Shaping a minibinder against a response regulator domain

The target is a response regulatory domain-containing protein from Ignavibacteria, and the sequence used may represent just one domain of it.

Target sequence: MEAKPKILVLEDDDIIKQVYRALFTKTSEFDLVFCKNDTEIQEELAKNHFDLFLIDLGLGQGKDGVEIIRDLRQIEEYRTTPIMVITAYTTMKDERDCLIAGATKFIRKPFDNNKIRNEIKNLTANIS

The binder has 64 residues, arranged as two helices joined by a loop.

Starting sequence: EEEEEEEEEEEEEDIEILKILIKLLEMMMKRGYSKTDIRWVIREIMDLYKEIEESRKKRKKKQQ

Structure prediction before any mutation:
């Protein structure tokens, strides 16, 4: 395994970002790049190729999530790239809208870190 | 001996991660983060602590 998967994480809260860093530091299996908004996402897409997108949505951000997912799916490079949505808050409508827009998986907090790591491994196994 | 050093190094890393998570939890509680986010971090702390304790139990059995 010459290169580890590069994962773009949308999270605008500095403390929650550090929680993600701490949880994934143990294995060094993934290269995490954090973005706080769509502008930073577009900047990173210009500089890097990503193997998976992890979108952490706060309360009432379902519509923003749908737009981001649609934008990613308009990019030829990322038409089939895994997109995981993680949120503490969800309605059935938000979940459905994200999946229709092209999200690969929708996950509610709290979640098991080992389960998420394994899911990321499974989703990125064929991209290296 | 190589297995023993590797297990000790892994435990040290887990303990450092545990310390970081506890500090982050304290900051979240001070700043009034949601119950859902707080429960998430507490769960991760407890799961990591259990992993450390399970590893210690296995080493004790090996030494018997």
């Amino acid at each position: 395994m010459e290169a580890k998967p590069k994962i773009l994480v949308l999270e605008d809260d500095d403390i929650i970002k550090q929680v993600y860093r701490a949880l994934f530091t143990k294995t060094s299996e993934f290269d995490l790049v954090f973005c706080k908004n769509d502008t930073e996402i577009q900047e990173e897409l210009a500089k890097n190729h990503f193997d998976l997108f992890l979108i952490d949505l706060g309360l009432g951000q379902g519509k923003d999530g749908v737009e981001i997912i649609r934008d990613l799916r308009q990019i030829e490079e990322y038409r089939t790239t895994p997109i995981m949505v993680i949120t503490a808050y969800t309605t059935m409508k938000d979940e459905r809208d994200c999946l229709i827009a092209g999200a690969t998986k929708f996950i509610r907090k709290p979640f098991d870190n080992n389960k998420i790591r394994n899911e990321i491994k499974n989703l990125t196994a064929n991209i290296s | 001996e190589e297995e023993e050093e590797e297990e000790e190094e892994e435990e040290e890393e887990d303990i450092e991660i545990l310390k970081i998570l506890i500090k982050l939890l304290e900051m979240m509680m001070k700043r009034g983060y949601s119950k859902t986010d707080i429960r998430w971090v507490i769960r991760e702390i407890m799961d990591l602590y259990k992993e450390i304790e399970e590893s210690r139990k296995k080493r004790k059995k090996k030494q018997q």

The site centres on a helical stretch of the target bearing I15, I16, V19, Y20, A22 and L23, with D13, K26, A88, Y89 and K109 to N113 around it. Initially the binder's first helix lies along that stretch, its loop reaches target D13, and its second helix runs past target K109 and N113. No affinity has been measured here: every structure and outcome is a prediction. Each step mutates the incumbent, the best design so far, which stays unless the variant improves on it.

Step 1. E10I+I17T+D37N+E44D is predicted to weaken binding greatly. The variant has no reliable pose, so only the old contacts offer clues. Binder E10 has no steady partner, but I17 rests on target A22 and K26, D37 forms a salt bridge with target K109, and E44 hydrogen-bonds to the backbone of target N113. Asparagine lacks the charge for that bridge, and aspartate may fall short of that backbone.

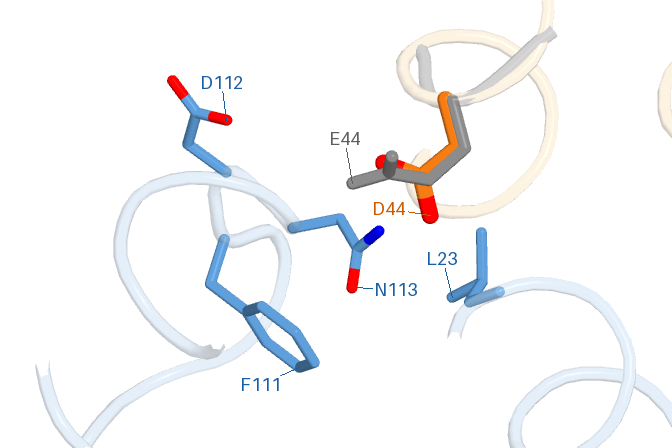
E44D, laid onto the earlier design's pose near target L23 and N113, with the old side chain gray, the new one orange and target residues blue. Dashes in these pictures mark polar contacts in a single prediction; only those that persist from model to model count as bonds in the text.

Step 2. With L24A+M28F+T36G+K58R in place, predicted binding is stronger, and this variant becomes the incumbent. Binder F28 covers target I15 and I16, where methionine reached only I15. The smaller A24 and G36 merely graze the target, and R58 has no steady contact. Meanwhile binder S34 meets target Y89, and R39 meets target P110. Trimming two side chains may let the helices settle differently, though no mutation can be credited alone.

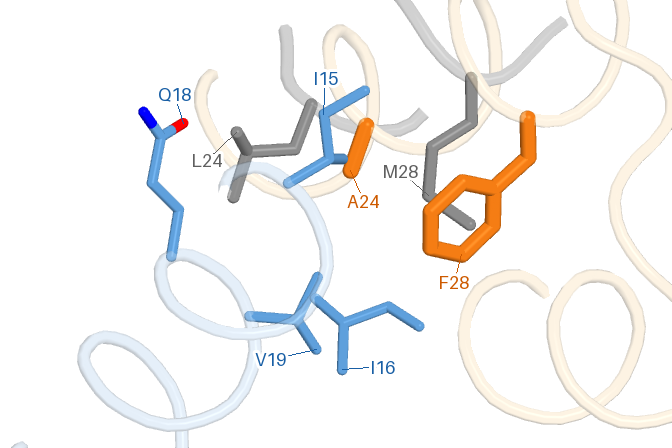
M28F and L24A beside target I15, I16, Q18 and V19.

Step 3. There is reason to expect that I20E+Y33K+R39Y makes binding much weaker. No dependable pose emerges. In the incumbent, binder Y33 hydrogen-bonds to target D13 while its ring lies against I16, a dual role that flexible lysine probably fills poorly. The other mutations put a charge near target A22 and replace the arginine resting on target P110.

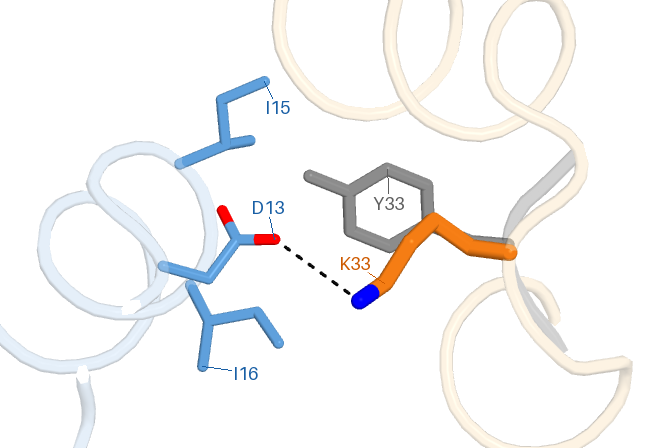
Y33K beside target D13, I15 and I16.

Step 4. The calculations predict a large loss of binding for I17L+I20L+R43Y+L48F. Binder L17 trades target A22 for T25, L20 meets target Q18, and F48 meets target K26. Y43 lies on target P110, giving up arginine's salt bridge to D112. Binder L21 and W40 both lose target L23, suggesting that new contacts at the edges come at the expense of central packing.

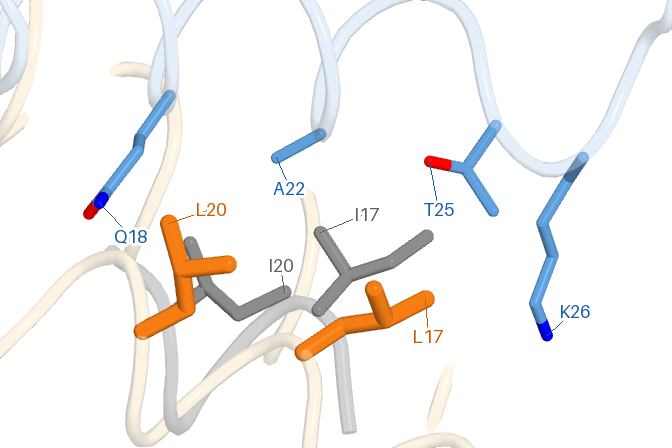
I17L and I20L beside target Q18, A22, T25 and K26.

Step 5. With D14E+A24L+W40Y, modelled binding is far weaker than the incumbent's, and the pose is uncertain. Binder W40 ordinarily spans target V19, Y20, L23, K109, P110 and F111, and tyrosine's single ring probably cannot fill that hollow. D14E also lengthens an acid paired with target K26, while A24L restores bulk beside target V19.

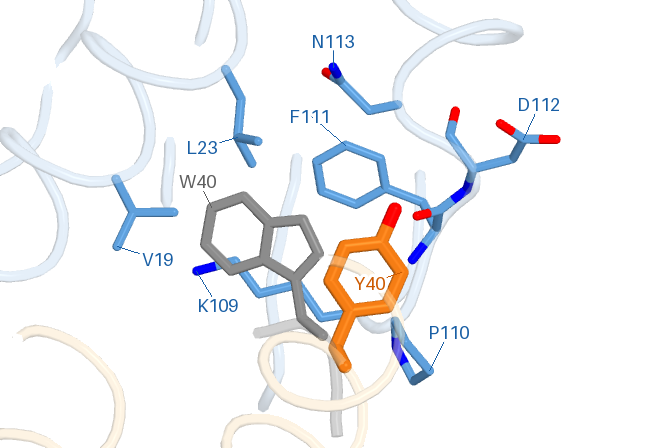
W40Y, laid onto the earlier design's pose, among target V19, L23, K109, P110 and F111.

Step 6. I20T+R31H+Y33P+E51D can be expected to weaken binding sharply. The variant cannot be placed with confidence. Proline at binder position 33 offers neither a hydroxyl for target D13 nor an aromatic face for I16. The other mutations alter the binder's contacts with target Q18 and I15 and shorten an acid that reaches target K26.

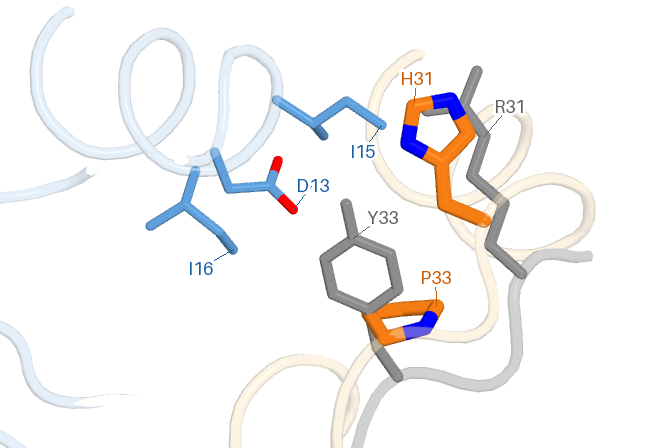
Y33P and R31H beside target D13, I15 and I16.

Step 7. In the computed comparison, I20T+V41A+E44V weakens binding substantially. Binder T20 only brushes target Q18, and A41 largely withdraws from target V19. V44 lies against target V19 and A22, abandoning L23 and N113. Binder W40 and D47 gain hydrogen bonds to target N113, but L21 loses target L23. The new polar contacts apparently do not repay the disturbed nonpolar packing.

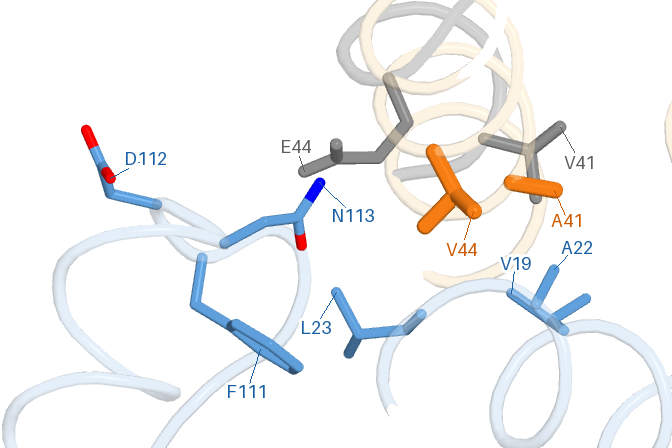
E44V and V41A beside target V19, A22, L23 and N113.

Step 8. With D14E+L21E+E44D in place, predicted binding falls far below the incumbent's, with no convincing pose. Binder L21 normally sits on target V19 and L23, where a glutamate would shed water without finding a compensating charge. Both accompanying mutations have appeared in earlier setbacks, so the blame remains shared.

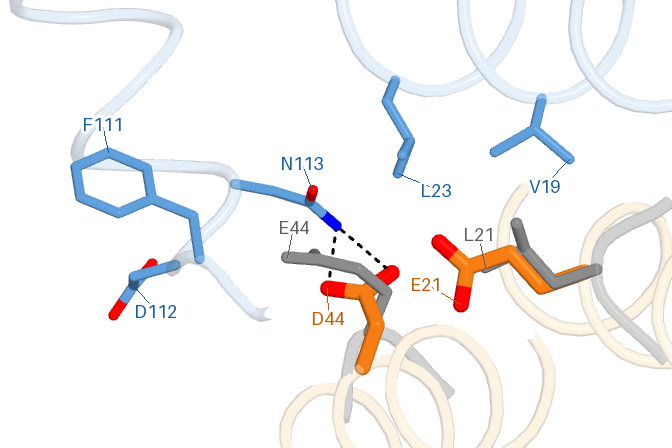
E44D and L21E beside target V19, L23 and N113.

Step 9. The expectation for L21M+A24S+E44D is much weaker binding. Again no pose is trustworthy. Methionine keeps binder position 21 nonpolar but changes its shape, and serine brings a hydroxyl near target I15 and V19. E44D, which may disrupt the contact with target N113, is now common to three such results, though never tested alone.

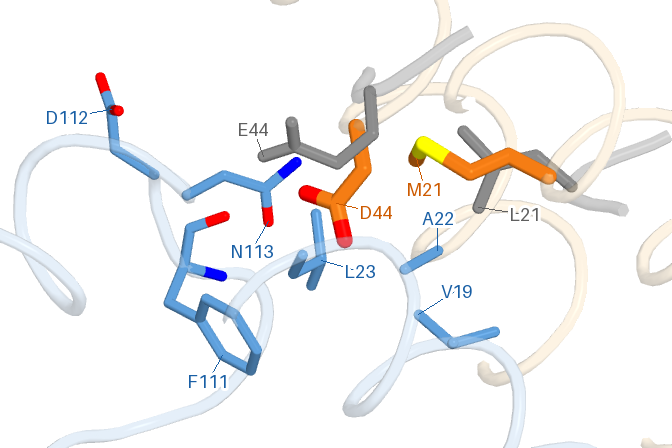
E44D and L21M beside target V19, A22, L23 and N113.

Step 10. Y33H+W40L+E44Q+E51Q is predicted to reduce binding severely, and the model finds no secure placement. Leucine has much less surface than tryptophan to offer target Y20, P110 and F111. Histidine shortens the binder's reach toward target D13, and the glutamines remove two charges, including one paired with target K26.

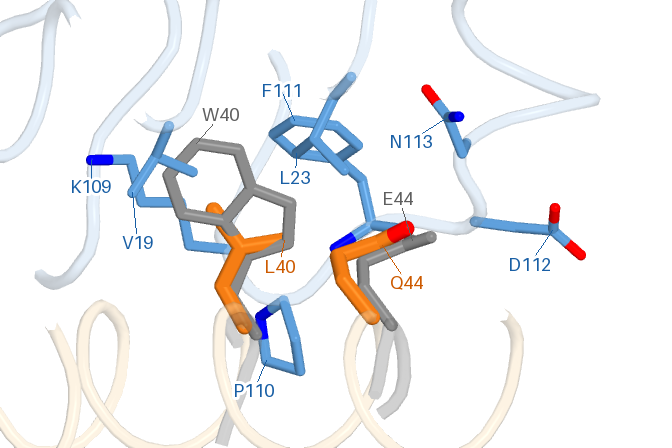
W40L and E44Q beside target V19, L23, P110, F111 and N113.

Step 11. With S34P+R43G+E44S, modelled binding is far stronger, and all three mutations pass into the new incumbent. Binder P34 adds target A88 to the existing Y89 contact and may stiffen the loop. S44 still touches target L23 and hydrogen-bonds to N113, which now also bonds to binder W40. G43 has no steady contact, so the salt bridge to target D112 proves dispensable in this combination. Removing two long side chains plausibly lets the second helix seat more closely, but the contributions cannot be separated.

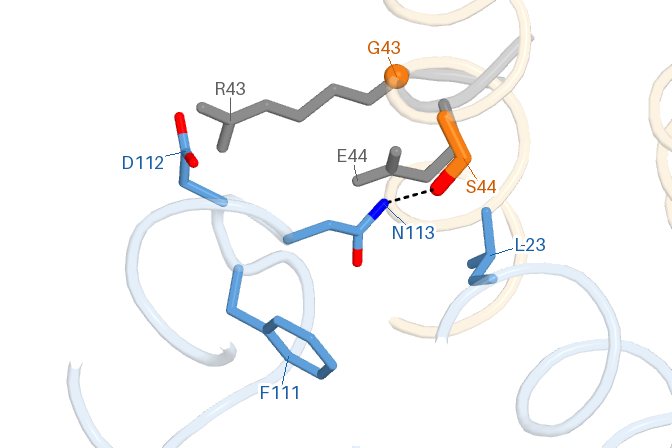
E44S and R43G beside target L23, F111, D112 and N113.

Step 12. There is reason to expect much weaker binding from E10Q+Y33H+P34W+G36I. Binder H33 keeps the hydrogen bond to target D13, and Q10 grazes target K26. W34 leaves target A88 and Y89 for L59, while I36 presses against target A88 and K109. Binder R39 loses target P110 and W40 loses K109. Bulk around the loop may lever the second helix away, despite a new salt bridge from binder R31 to target D13.

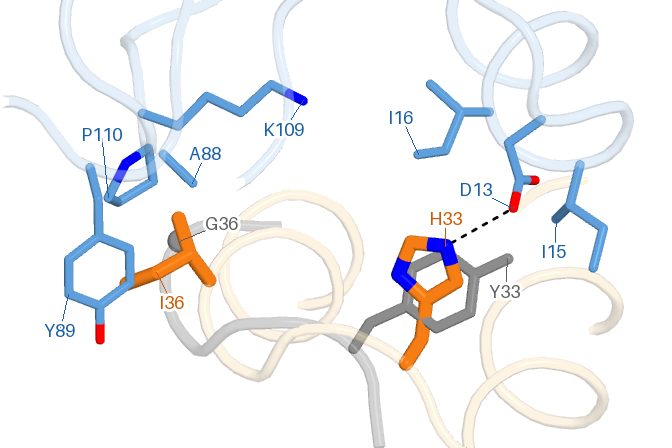
Y33H and G36I beside target D13, I16, A88, Y89 and K109.

Step 13. The prediction for I17Q+L21N+M27L is weaker binding. Binder Q17 retains target A22 and K26, and L27 retains target I15. N21, however, only skims target V19 and A22, and binder positions 21, 40 and 44 all lose target L23. A polar amide appears ill suited to this oily patch.

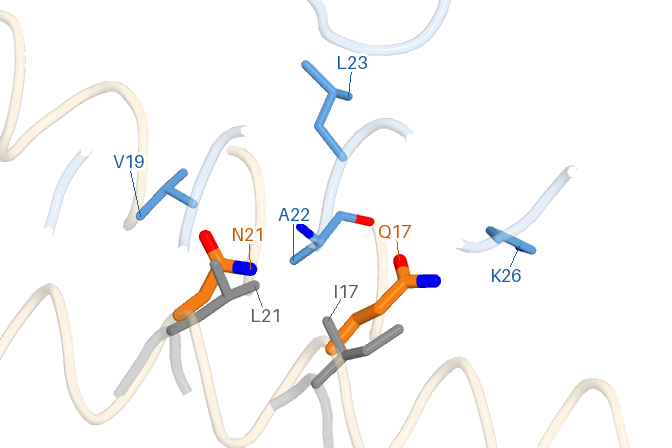
I17Q and L21N beside target V19, A22, L23 and K26.

Step 14. With K23V+F28L+K60A in place, predicted binding is about the same, and the incumbent stays. Binder positions 23 and 60 have no steady contact before or after. L28 covers target I15 and I16 as phenylalanine does, suggesting that this patch needs nonpolar surface but not necessarily a ring.

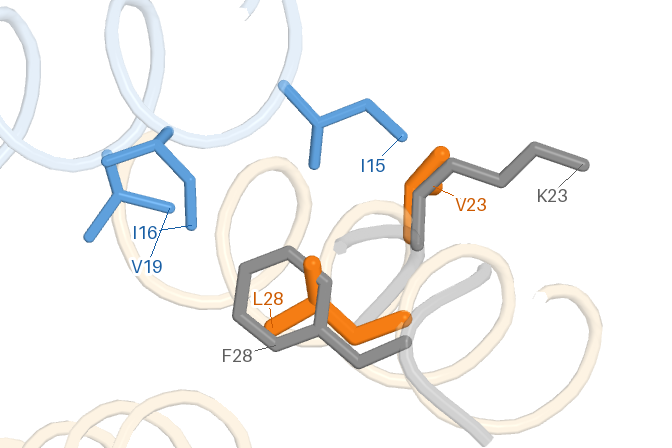
F28L and K23V, with target I15, I16 and V19.

Step 15. F28I+R31D+D37L+E51M is expected to make binding much weaker. Binder I28, branched close to the backbone, loses target I16 and scarcely reaches I15, while D31 makes no steady contact. L37 lies against target I16 and K109, and M51 brushes target K26, but neither can keep its predecessor's salt bridge. Poorer coverage and unpaired lysines are both plausible costs.

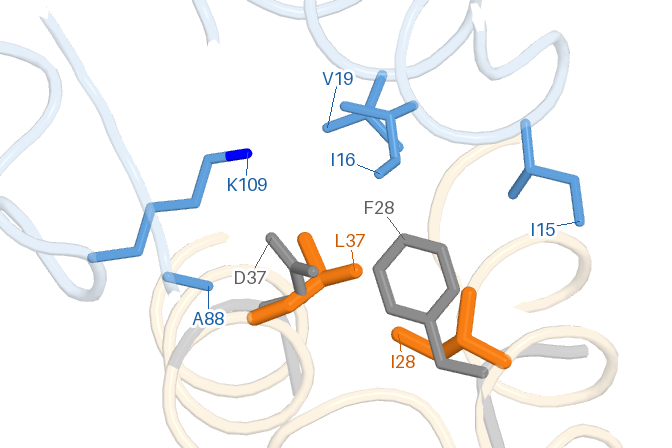
D37L and F28I beside target I15, I16, V19, A88 and K109.

Step 16. Computation points to a large drop in binding for D14Y+R31K+Y33W+S44H, with no well-defined pose. Binder position 14 loses the charge that pairs with target K26, and position 33 loses its hydroxyl for target D13. Histidine may crowd the space serine occupies by target L23 and N113. R31K alters only a glancing contact with target I15.

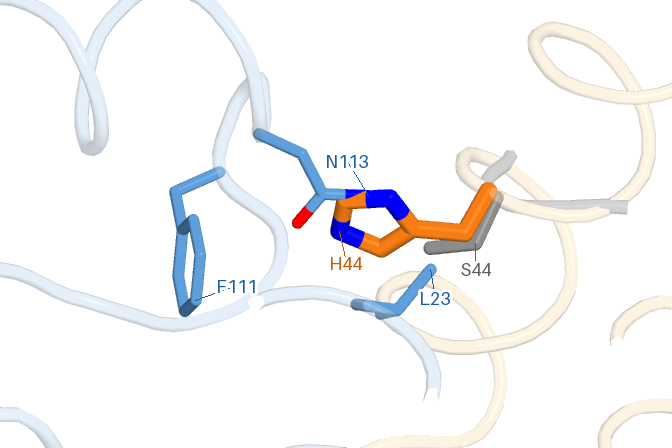
S44H, laid onto the earlier design's pose, beside target L23, F111 and N113.

Step 17. With E8L+M27L+F28L, modelled binding roughly matches that of the incumbent, which is retained. Binder position 8 still has no steady contact, and the leucines at 27 and 28 preserve coverage of target I15 and I16. This tolerance suggests that M27L is not the main cause of the loss in step 13.

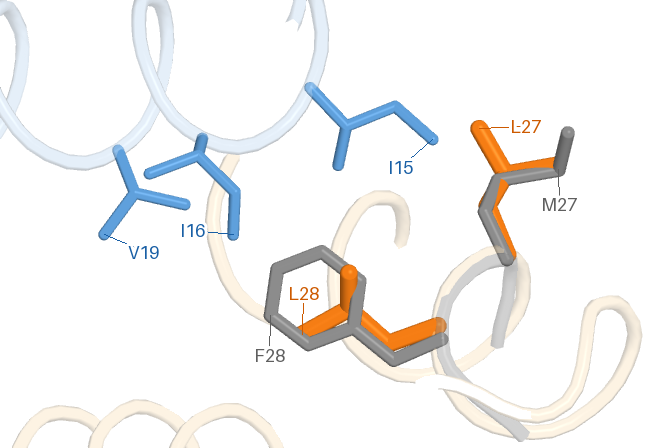
F28L and M27L beside target I15, I16 and V19.

Step 18. There is reason to expect that M27V+Y33H+W40I+S44Y makes binding far weaker. The pose is again unresolved. Isoleucine at binder position 40 can neither match tryptophan's breadth nor donate its hydrogen bond to target N113, and tyrosine may be too large for position 44. The shorter V27 and H33 could also loosen contact with target I15 and I16.

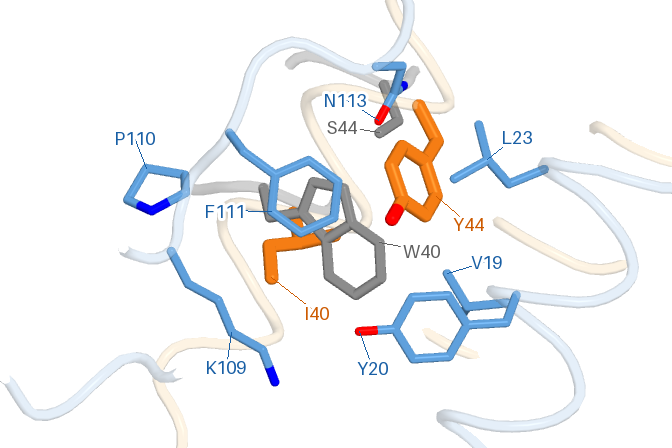
W40I and S44Y among target V19, Y20, L23, P110, F111 and N113.

The best design is that of step 11, carrying L24A+M28F+S34P+T36G+R43G+E44S+K58R. Its interface is modelled with confidence, and its predicted binding is far stronger than at the start.

Final sequence: EEEEEEEEEEEEEDIEILKILIKALEMFMKRGYPKGDIRWVIGSIMDLYKEIEESRKRRKKKQQ

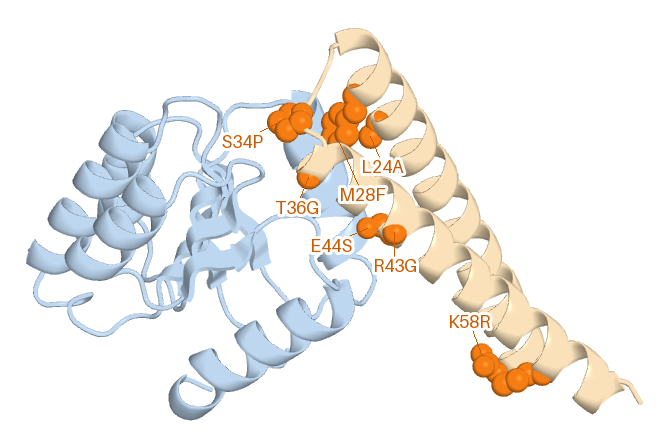
The final complex, with the target pale blue, the binder pale orange and side chains that differ from the start as orange spheres.

Because mutations always come in groups, the preferences at single positions are inferences. The predictions favor tryptophan at binder position 40, filling the hollow from target V19 to F111 and hydrogen-bonding to N113, with serine at 44 beside it. They favor nonpolar cover for the target's helix: I17 and I20 near target A22, L21 and V41 on target V19, methionine or leucine at 27, and phenylalanine or leucine at 28 over target I15 and I16. In the loop, tyrosine at 33 suits target D13 and proline at 34 suits target A88 and Y89. At the rim, binder D14 and E51 pair with target K26, and D37 with target K109.

The favored design also stays small at binder positions 24, 36 and 43. The changes to avoid are replacing W40 or Y33, putting a polar residue at 21, adding bulk at 34, 36 or 44, and neutralizing the rim acids. New peripheral contacts appear to be worth little if the binder lets go of target L23.